# Mutating a minibinder against a bacterial SMc04008-like protein

The binder covers a largely helical surface of a bacterial SMc04008-like domain-containing protein, where leucines and valines lie among charged side chains. It is a 68-residue minibinder with two helices.

Target sequence: MTDTRTELEAAVFRRLVQHLRDRPEVQNIDLMNLAGFCRNCLSNWYADAAAEKGEPIDKEAARELVYGMPYAEWKARHQTEATPEQQAAFAAKQAAAHKA

Starting binder: SSSSSSDALRDFIKDFLKLVKDLKKMLEDYRDKNGGKDDGSDDDASLNKLIATLAAIEASLEEALAKT

Backbone model:
Amino acid sequence: MTDTRTELEAAVFRRLVQHLRDRPEVQNIDLMNLAGFCRNCLSNWYADAAAEKGEPIDKEAARELVYGMPYAEWKARHQTEATPEQQAAFAAKQAAAHKA
Amino acid sequence: SSSSSSDALRDFIKDFLKLVKDLKKMLEDYRDKNGGKDDGSDDDASLNKLIATLAAIEASLEEALAKT
């Protein structure tokens, strides 16, 4: 019998990943500022989990699972230089985090 | 041009907020369906942590939307 909780967690992950794929214009710095994680965080967490289960995958393969294409290609197509507004928001979030 | 980028970010925040709410509701519905509260097991504690994490993200997104 498949564990329903495991299925729910997988469904959450897949929906989150698809949502991010549907919005490639949203930069990873935006996600960090909004939610405290980004696409690269998801790929690293996936790769770490795979390694912990004894089935390690290449980090680049994990990025492809999240981005839906080779990471170098995604960067070429979609990544932009952080704006002053994005940088200011990131600095403010970091300052707030350090006060705790 | 910058104006256009800000509009896209606001739109993403709204959509992401809806996603986060939907995911949280899905997990809450699962918990409530199993909410005979048989003992509040370790599994329930872990699920509650995920729900709390989504609630924190929801609050952050609502704050961001209010500022823009």

All structures and binding effects here are computed, and only experiments could confirm them. Each mutant is built from and compared with the reference, the best design up to that point. Mutations always refer to the binder.

## Met26Ala/Asp43Ser

Problem: Met26, in helix 1, rests against target Leu8. Asp43, in helix 2, makes a salt bridge and a backbone hydrogen bond with target Arg5. True or false: Met26Ala/Asp43Ser strengthens predicted binding.

Solution: False; predicted binding gets weaker, and the starting design remains the reference. The mutant has no reliable placement on the target. Losing nonpolar bulk, a charge pair or both could be responsible.

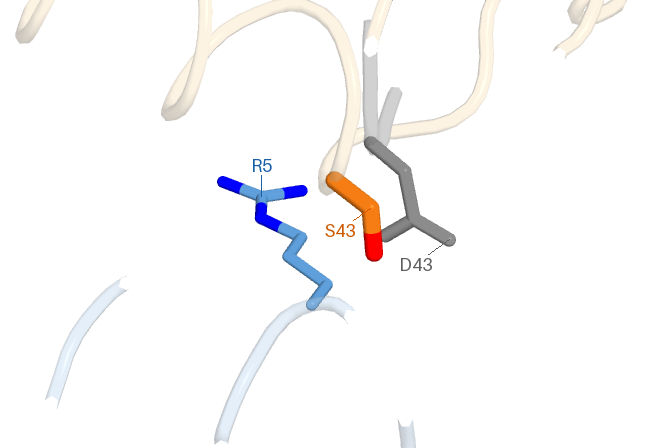
Asp43Ser beside target Arg5, with the old side chain gray, the new one orange and target residues blue. Each close-up shows one of several predicted models, with close polar atoms joined by dashes; only those that persist from model to model count as bonds in the text.

## Leu54Phe

Problem: Leu54, in helix 2, has no consistent contact with the target. How would Leu54Phe change the modelled interaction?

Solution: It would strengthen it, and this mutant becomes the reference. Phe54 meets target Val12, so the larger ring probably reaches nonpolar surface that leucine leaves uncovered.

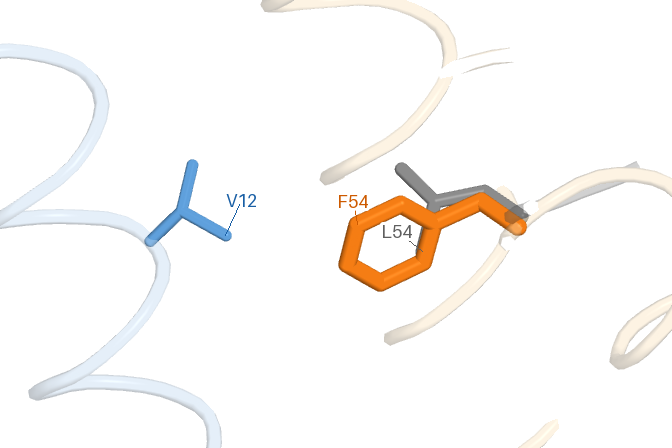
Leu54Phe beside target Val12.

## Asp22Glu

Problem: Asp22, in helix 1, only grazes target Arg15. Does Asp22Glu enhance predicted binding?

Solution: No, predicted binding is about the same, and the reference stands. The longer glutamate forms a salt bridge with target Arg15, but the pair may gain little over contact with water.

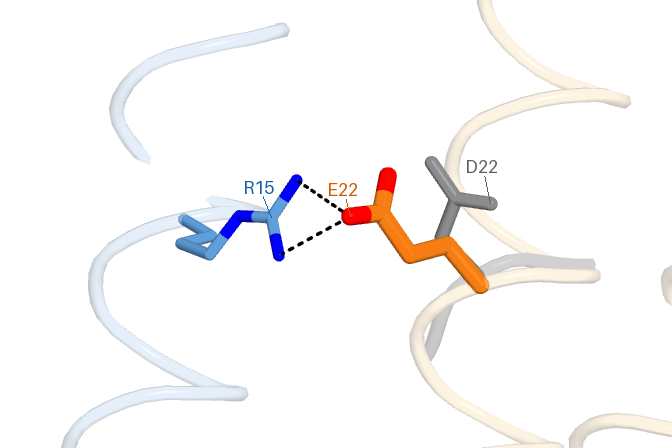
Asp22Glu beside target Arg15.

## Leu9Lys/Asp42Ser/Leu50Ala/Phe54Leu

Problem: Leu9, in helix 1, lies against target Asp30. In helix 2, Asp42 has no regular partner, Leu50 brushes target Glu9 and Phe54 covers target Val12. In the model, does Leu9Lys/Asp42Ser/Leu50Ala/Phe54Leu tighten or loosen the complex?

Solution: It loosens the modelled complex greatly and is discarded. No dependable arrangement emerges. Undoing Phe54 probably contributes, and removing the leucines at 9 and 50 may cost further hydrophobic packing.

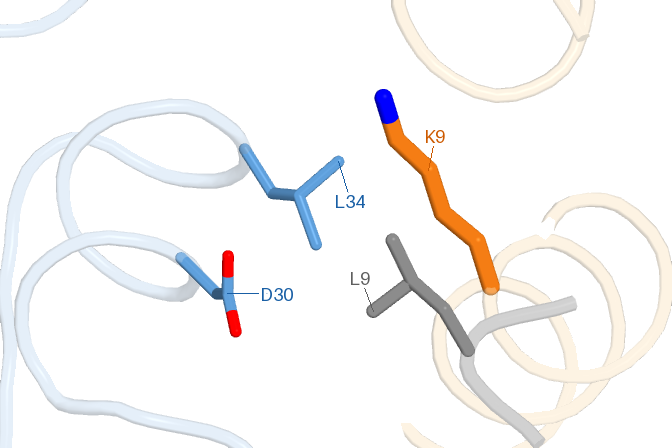
Leu9Lys beside target Asp30 and Leu34.

## Phe16Tyr/Leu27Glu/Leu47His/Phe54Leu

Problem: In helix 1, Phe16 contacts target Leu16 and His19, and Leu27 contacts target Leu8. In helix 2, Leu47 skims target Arg5 and Phe54 meets target Val12. Is predicted binding of Phe16Tyr/Leu27Glu/Leu47His/Phe54Leu stronger or weaker?

Solution: Much weaker in the prediction, so the reference stays. The binder's position becomes uncertain. A hydroxyl at 16 and a charge at 27 may suit their nonpolar surroundings poorly, though Phe54 is also lost and no mutation can be singled out.

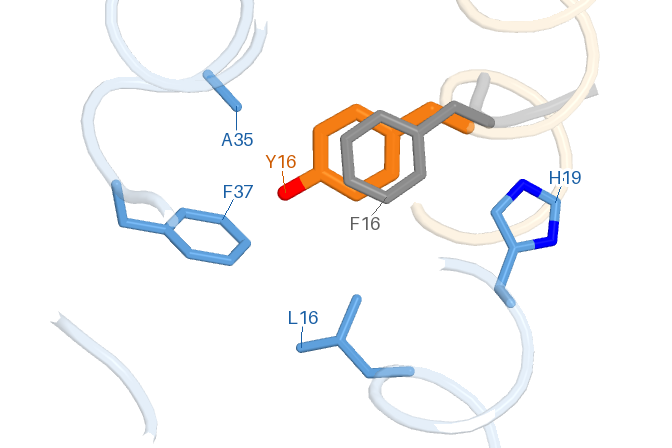
Phe16Tyr, laid onto the earlier design's pose, with target Leu16, His19, Ala35 and Phe37.

## Leu19Val

Problem: Leu19, in helix 1, touches target Arg15, Leu16 and His19. True or false: Leu19Val strengthens predicted binding.

Solution: False; predicted binding weakens, and leucine is kept. Of those partners, Val19 retains only His19, probably because it is too short to reach the others. Binder Asp22 gains a salt bridge with target Arg15, which evidently does not compensate.

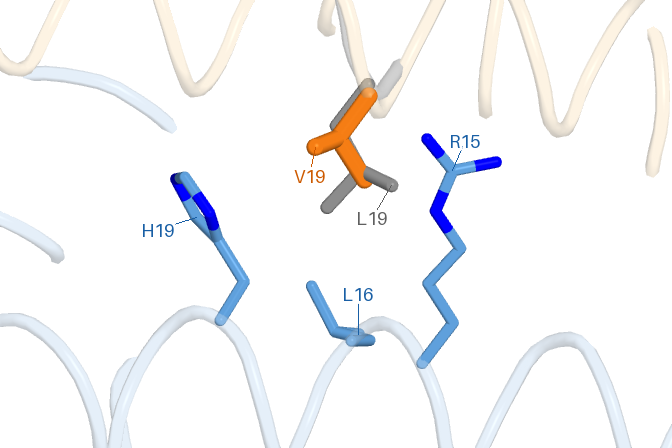
Leu19Val beside target Arg15, Leu16 and His19.

## Asp11Asn/Leu19Met/Met26Trp/Leu47Val

Problem: Asp11 and Leu47 lightly touch target Arg23 and Arg5, respectively. Leu19 sits against target Arg15, Leu16 and His19, and Met26 against target Leu8. How would Asp11Asn/Leu19Met/Met26Trp/Leu47Val change the modelled interaction?

Solution: It would weaken it sharply, leaving the reference in place. The model cannot settle on a binding position. Tryptophan might crowd helix 1 away from the target, but there are no trustworthy contacts to confirm this.

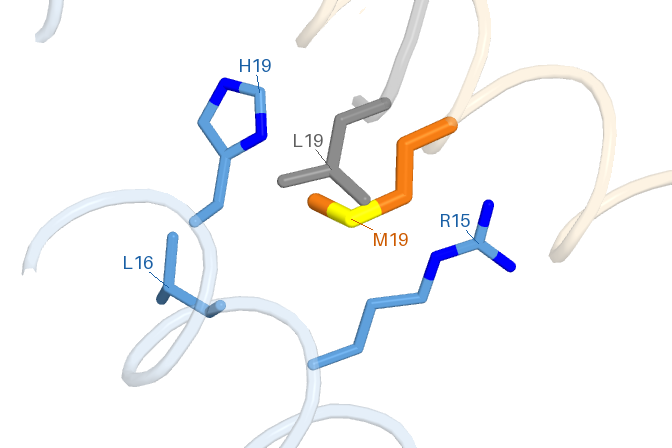
Leu19Met beside target Arg15, Leu16 and His19.

## Ser4Leu/Leu47His

Problem: Ser4, in the N-terminal loop, makes no lasting target contact, and Leu47 just reaches target Arg5. Does Ser4Leu/Leu47His enhance predicted binding?

Solution: Yes, predicted binding improves, and both mutations carry forward. Leu4 settles against target Glu25 and Val26, while His47 leans on target Arg5 and hydrogen-bonds to target Glu9. Binder Phe16 also gains target Leu20, although binder Asp43 loses its backbone hydrogen bond to target Arg5.

Either new nonpolar coverage or a polar ring among charged neighbors could explain the gain. Leu47His appeared earlier in a much weaker mutant, which shows how little a combination says about each member.

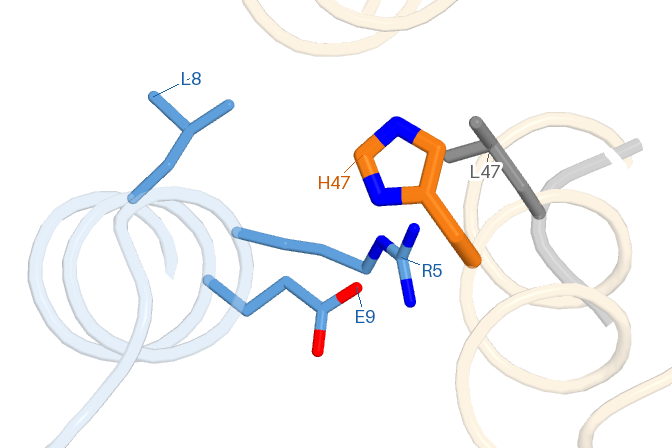
Leu47His beside target Arg5, Leu8 and Glu9.

## Phe12Leu/Leu19Val/Asp43Glu

Problem: Phe12, in helix 1, nestles among target Arg23, Val26, Leu31 and Leu34. Leu19 touches target Leu16 and His19, and Asp43 lies against target Arg5, near the like-charged target Asp3. In the model, does Phe12Leu/Leu19Val/Asp43Glu tighten or loosen the complex?

Solution: It loosens the modelled complex and is set aside. Leu12 loses target Leu31 and Val19 loses target Leu16, while Glu43 stays against target Arg5. The smaller hydrophobic side chains probably fill the interface less well, as Leu19Val alone suggests.

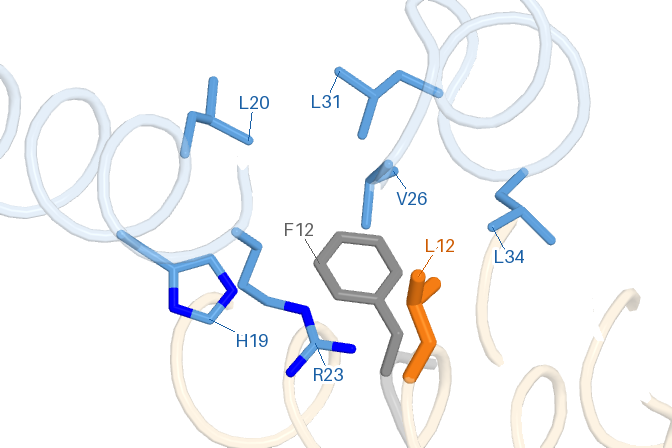
Phe12Leu among target His19, Leu20, Arg23, Val26, Leu31 and Leu34.

## Ile13Ala/Asp22Glu/Tyr30Phe

Problem: Along helix 1, Ile13 contacts target Leu34, Asp22 grazes target Arg15, and Tyr30 covers target Thr4, Arg5 and Leu8. Is predicted binding of Ile13Ala/Asp22Glu/Tyr30Phe stronger or weaker?

Solution: Stronger in the prediction, making this the reference. Ala13 and Phe30 keep the same partners, and Glu22 pairs with target Arg15. Binder Phe16 and Ser60 gain target Ala35, and binder Leu9 gains target Asp30, though binder Leu19 loses target Leu16. Since Asp22Glu alone changed little, the trimmed side chains may be letting the helices seat better.

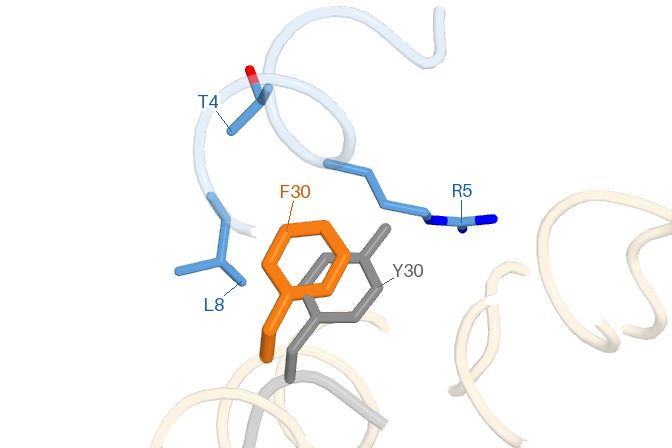
Tyr30Phe beside target Thr4, Arg5 and Leu8.

## Ser3Gly/Leu4Ile/Leu19His

Problem: In the loop, Ser3 brushes target Gln86 and Leu4 rests on target Glu25 and Val26. Leu19 contacts target His19. True or false: Ser3Gly/Leu4Ile/Leu19His strengthens predicted binding.

Solution: False; predicted binding gets weaker, and the reference holds. Gly3 and Ile4 make only glancing contacts, and binder Phe16 loses target Ala35. The binder's new His19 touches target Arg15 and His19 and hydrogen-bonds to the Arg15 backbone. A looser loop, or the cost of taking histidine out of water, may outweigh that bond.

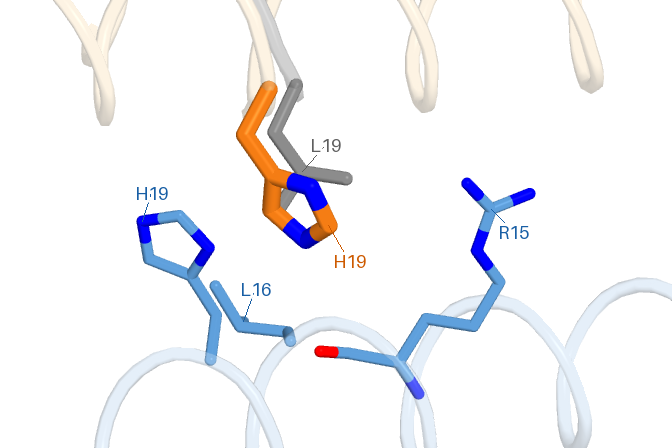
Leu19His beside target Arg15, Leu16 and His19.

## Met26Glu/Asp44Ala/Ser46Arg/Ala59Ser

Problem: Met26 touches target Leu8. In helix 2, Asp44 forms a salt bridge with target Arg5, while Ser46 and Ala59 have no regular target partners. How would Met26Glu/Asp44Ala/Ser46Arg/Ala59Ser change the modelled interaction?

Solution: It would strengthen it, and all four mutations join the reference. Glu26 forms a salt bridge with target Arg15, as does Arg46 with target Glu9. Ala44 only skims target Arg5, and Ser59 stays out of contact. The new charge pairs plausibly outweigh what is lost, though neither is tested alone.

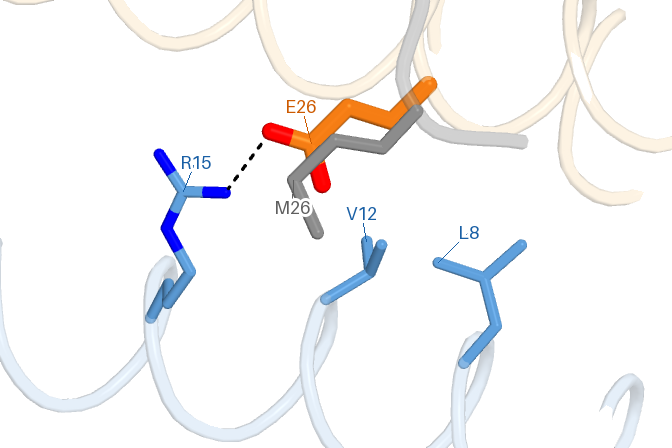
Met26Glu beside target Leu8, Val12 and Arg15.

## Asp15His/Glu22Ala/Leu23Met/Ala44Leu

Problem: Asp15 and Ala44 lightly touch target His19 and Arg5, respectively. Glu22 pairs with target Arg15, and Leu23 lies against target Val12, Arg15 and Leu16. Does Asp15His/Glu22Ala/Leu23Met/Ala44Leu enhance predicted binding?

Solution: No, it reduces predicted binding and is not kept. His15 and Ala22 fall out of contact, while Met23 and Leu44 keep the same neighbors. Binder Phe16 loses target Leu20 and Ala35, and binder Arg46 comes near the like-charged target Arg5. These wider shifts may matter more than the missing salt bridge.

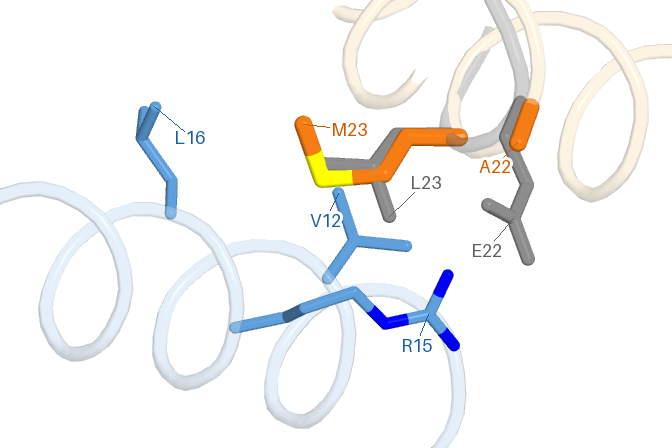
Leu23Met and Glu22Ala beside target Val12, Arg15 and Leu16.

## Phe12Leu/Ala44Pro

Problem: Phe12 contacts target Arg23, Val26, Leu31 and Leu34, and Ala44 grazes target Arg5. In the model, does Phe12Leu/Ala44Pro tighten or loosen the complex?

Solution: It loosens the modelled complex greatly, so the reference stays. Leu12 no longer reaches target Leu31 or Leu34, probably leaving a gap. Pro44 still grazes target Arg5 but may distort helix 2, where Asp43 loses the backbone hydrogen bond it makes to that arginine in this reference.

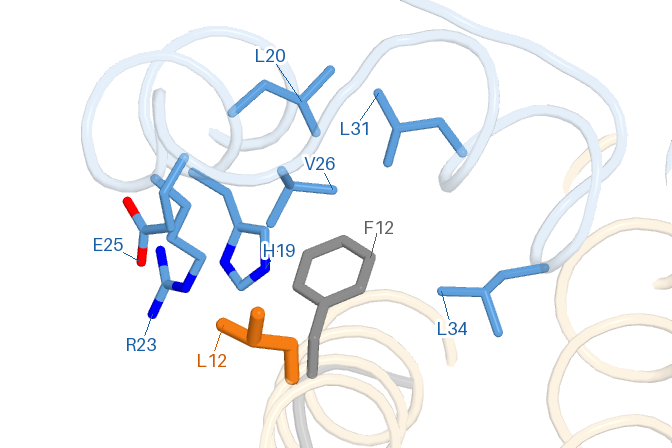
Phe12Leu among target His19, Leu20, Arg23, Glu25, Val26, Leu31 and Leu34.

## Phe12Leu/Phe30Leu

Problem: Phe12 sits among target Arg23, Val26, Leu31 and Leu34, while Phe30 covers target Arg5 and Leu8. Is predicted binding of Phe12Leu/Phe30Leu stronger or weaker?

Solution: Far weaker in the prediction, and both rings stay. Leu30 keeps its partners, but Leu12 again loses target Leu31 and Leu34, and binder Asp43 slips from target Arg5. Every mutant containing Phe12Leu fares worse, suggesting that this site needs the ring, although the mutation never appears alone.

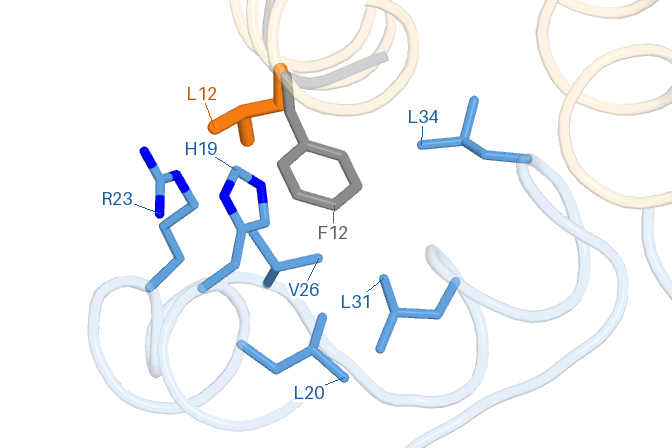
Phe12Leu among target His19, Leu20, Arg23, Val26, Leu31 and Leu34.

## Leu4Tyr/Asp15Leu/Glu22Phe/Leu50Tyr

Problem: Leu4 contacts target Glu25 and Val26, and Asp15 brushes target His19. Glu22 pairs with target Arg15, and Leu50 rests against target Glu9. True or false: Leu4Tyr/Asp15Leu/Glu22Phe/Leu50Tyr strengthens predicted binding.

Solution: False; predicted binding gets much weaker, and the mutant is dropped. The model finds no convincing complex. The added bulk may fit poorly beside these charged target residues, but the cause is unresolved.

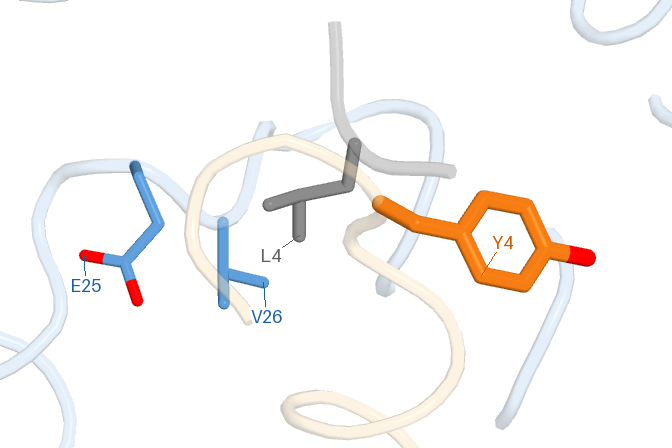
Leu4Tyr beside target Glu25 and Val26.

## Glu22Arg

Problem: Glu22 forms a salt bridge with target Arg15. How would Glu22Arg change the modelled interaction?

Solution: It likely wouldn't change it, and the reference keeps Glu22. Arg22 puts a positive charge near target Arg15 with no clear penalty. Together with Asp22Glu, this suggests a water-exposed position where charge matters little.

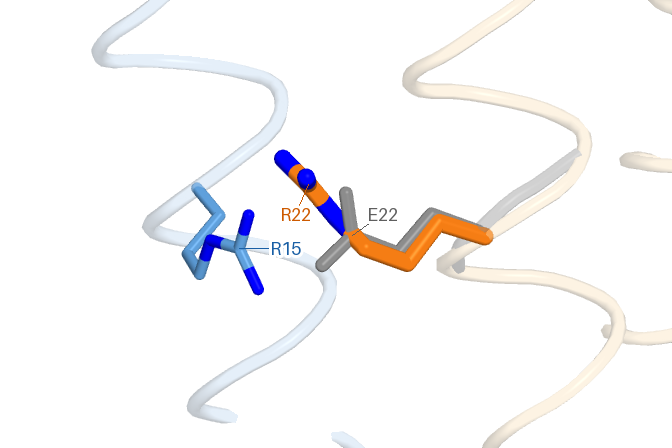
Glu22Arg beside target Arg15.

## The final design

The best design overall is the reference established by Met26Glu/Asp44Ala/Ser46Arg/Ala59Ser, which also carries Leu54Phe, Ser4Leu/Leu47His and Ile13Ala/Asp22Glu/Tyr30Phe. It is predicted to bind far better than the start, with a confidently modelled interface.

Final binder: SSSLSSDALRDFAKDFLKLVKELKKELEDFRDKNGGKDDGSDDAARHNKLIATFAAIESSLEEALAKT

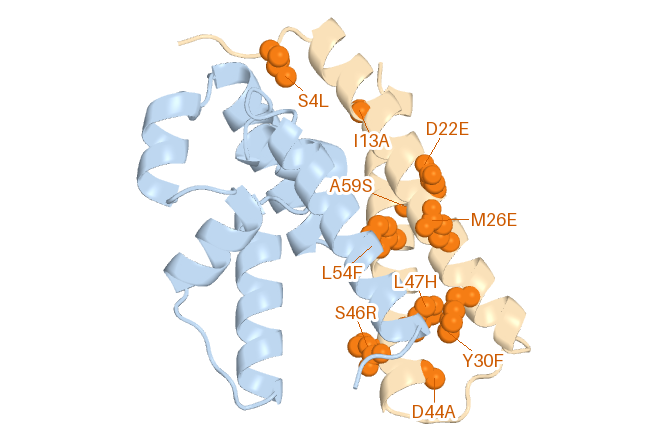
The whole final complex, with the target pale blue, the binder pale orange and side chains that differ from the start as orange spheres.

## What this target wants from a binder

The predictions favor large hydrophobic side chains over the target's nonpolar surface. Single mutations give the clearest support, for binder Phe54 against target Val12 and for leucine over valine at binder position 19. Binder Phe12 covers target Val26, Leu31 and Leu34, and binder Phe16 covers target Leu16, Leu20 and Phe37. Binder Leu4, Leu23, Leu27, Phe30, Ile57 and Leu61 extend this packing, while alanine suffices at 13.

Beside the target's charged residues, the favored design uses polar partners: binder Glu26 for target Arg15, binder Arg46 and His47 for target Glu9, and binder Asp43 for target Arg5. Their individual contributions are uncertain, and position 22 shows that a salt bridge can add almost nothing.

The predictions argue against shrinking binder positions 12, 19 and 54. More tentatively, they disfavor proline at 44, polar groups at 16 and 27, and adding several bulky side chains at once along the charged edges.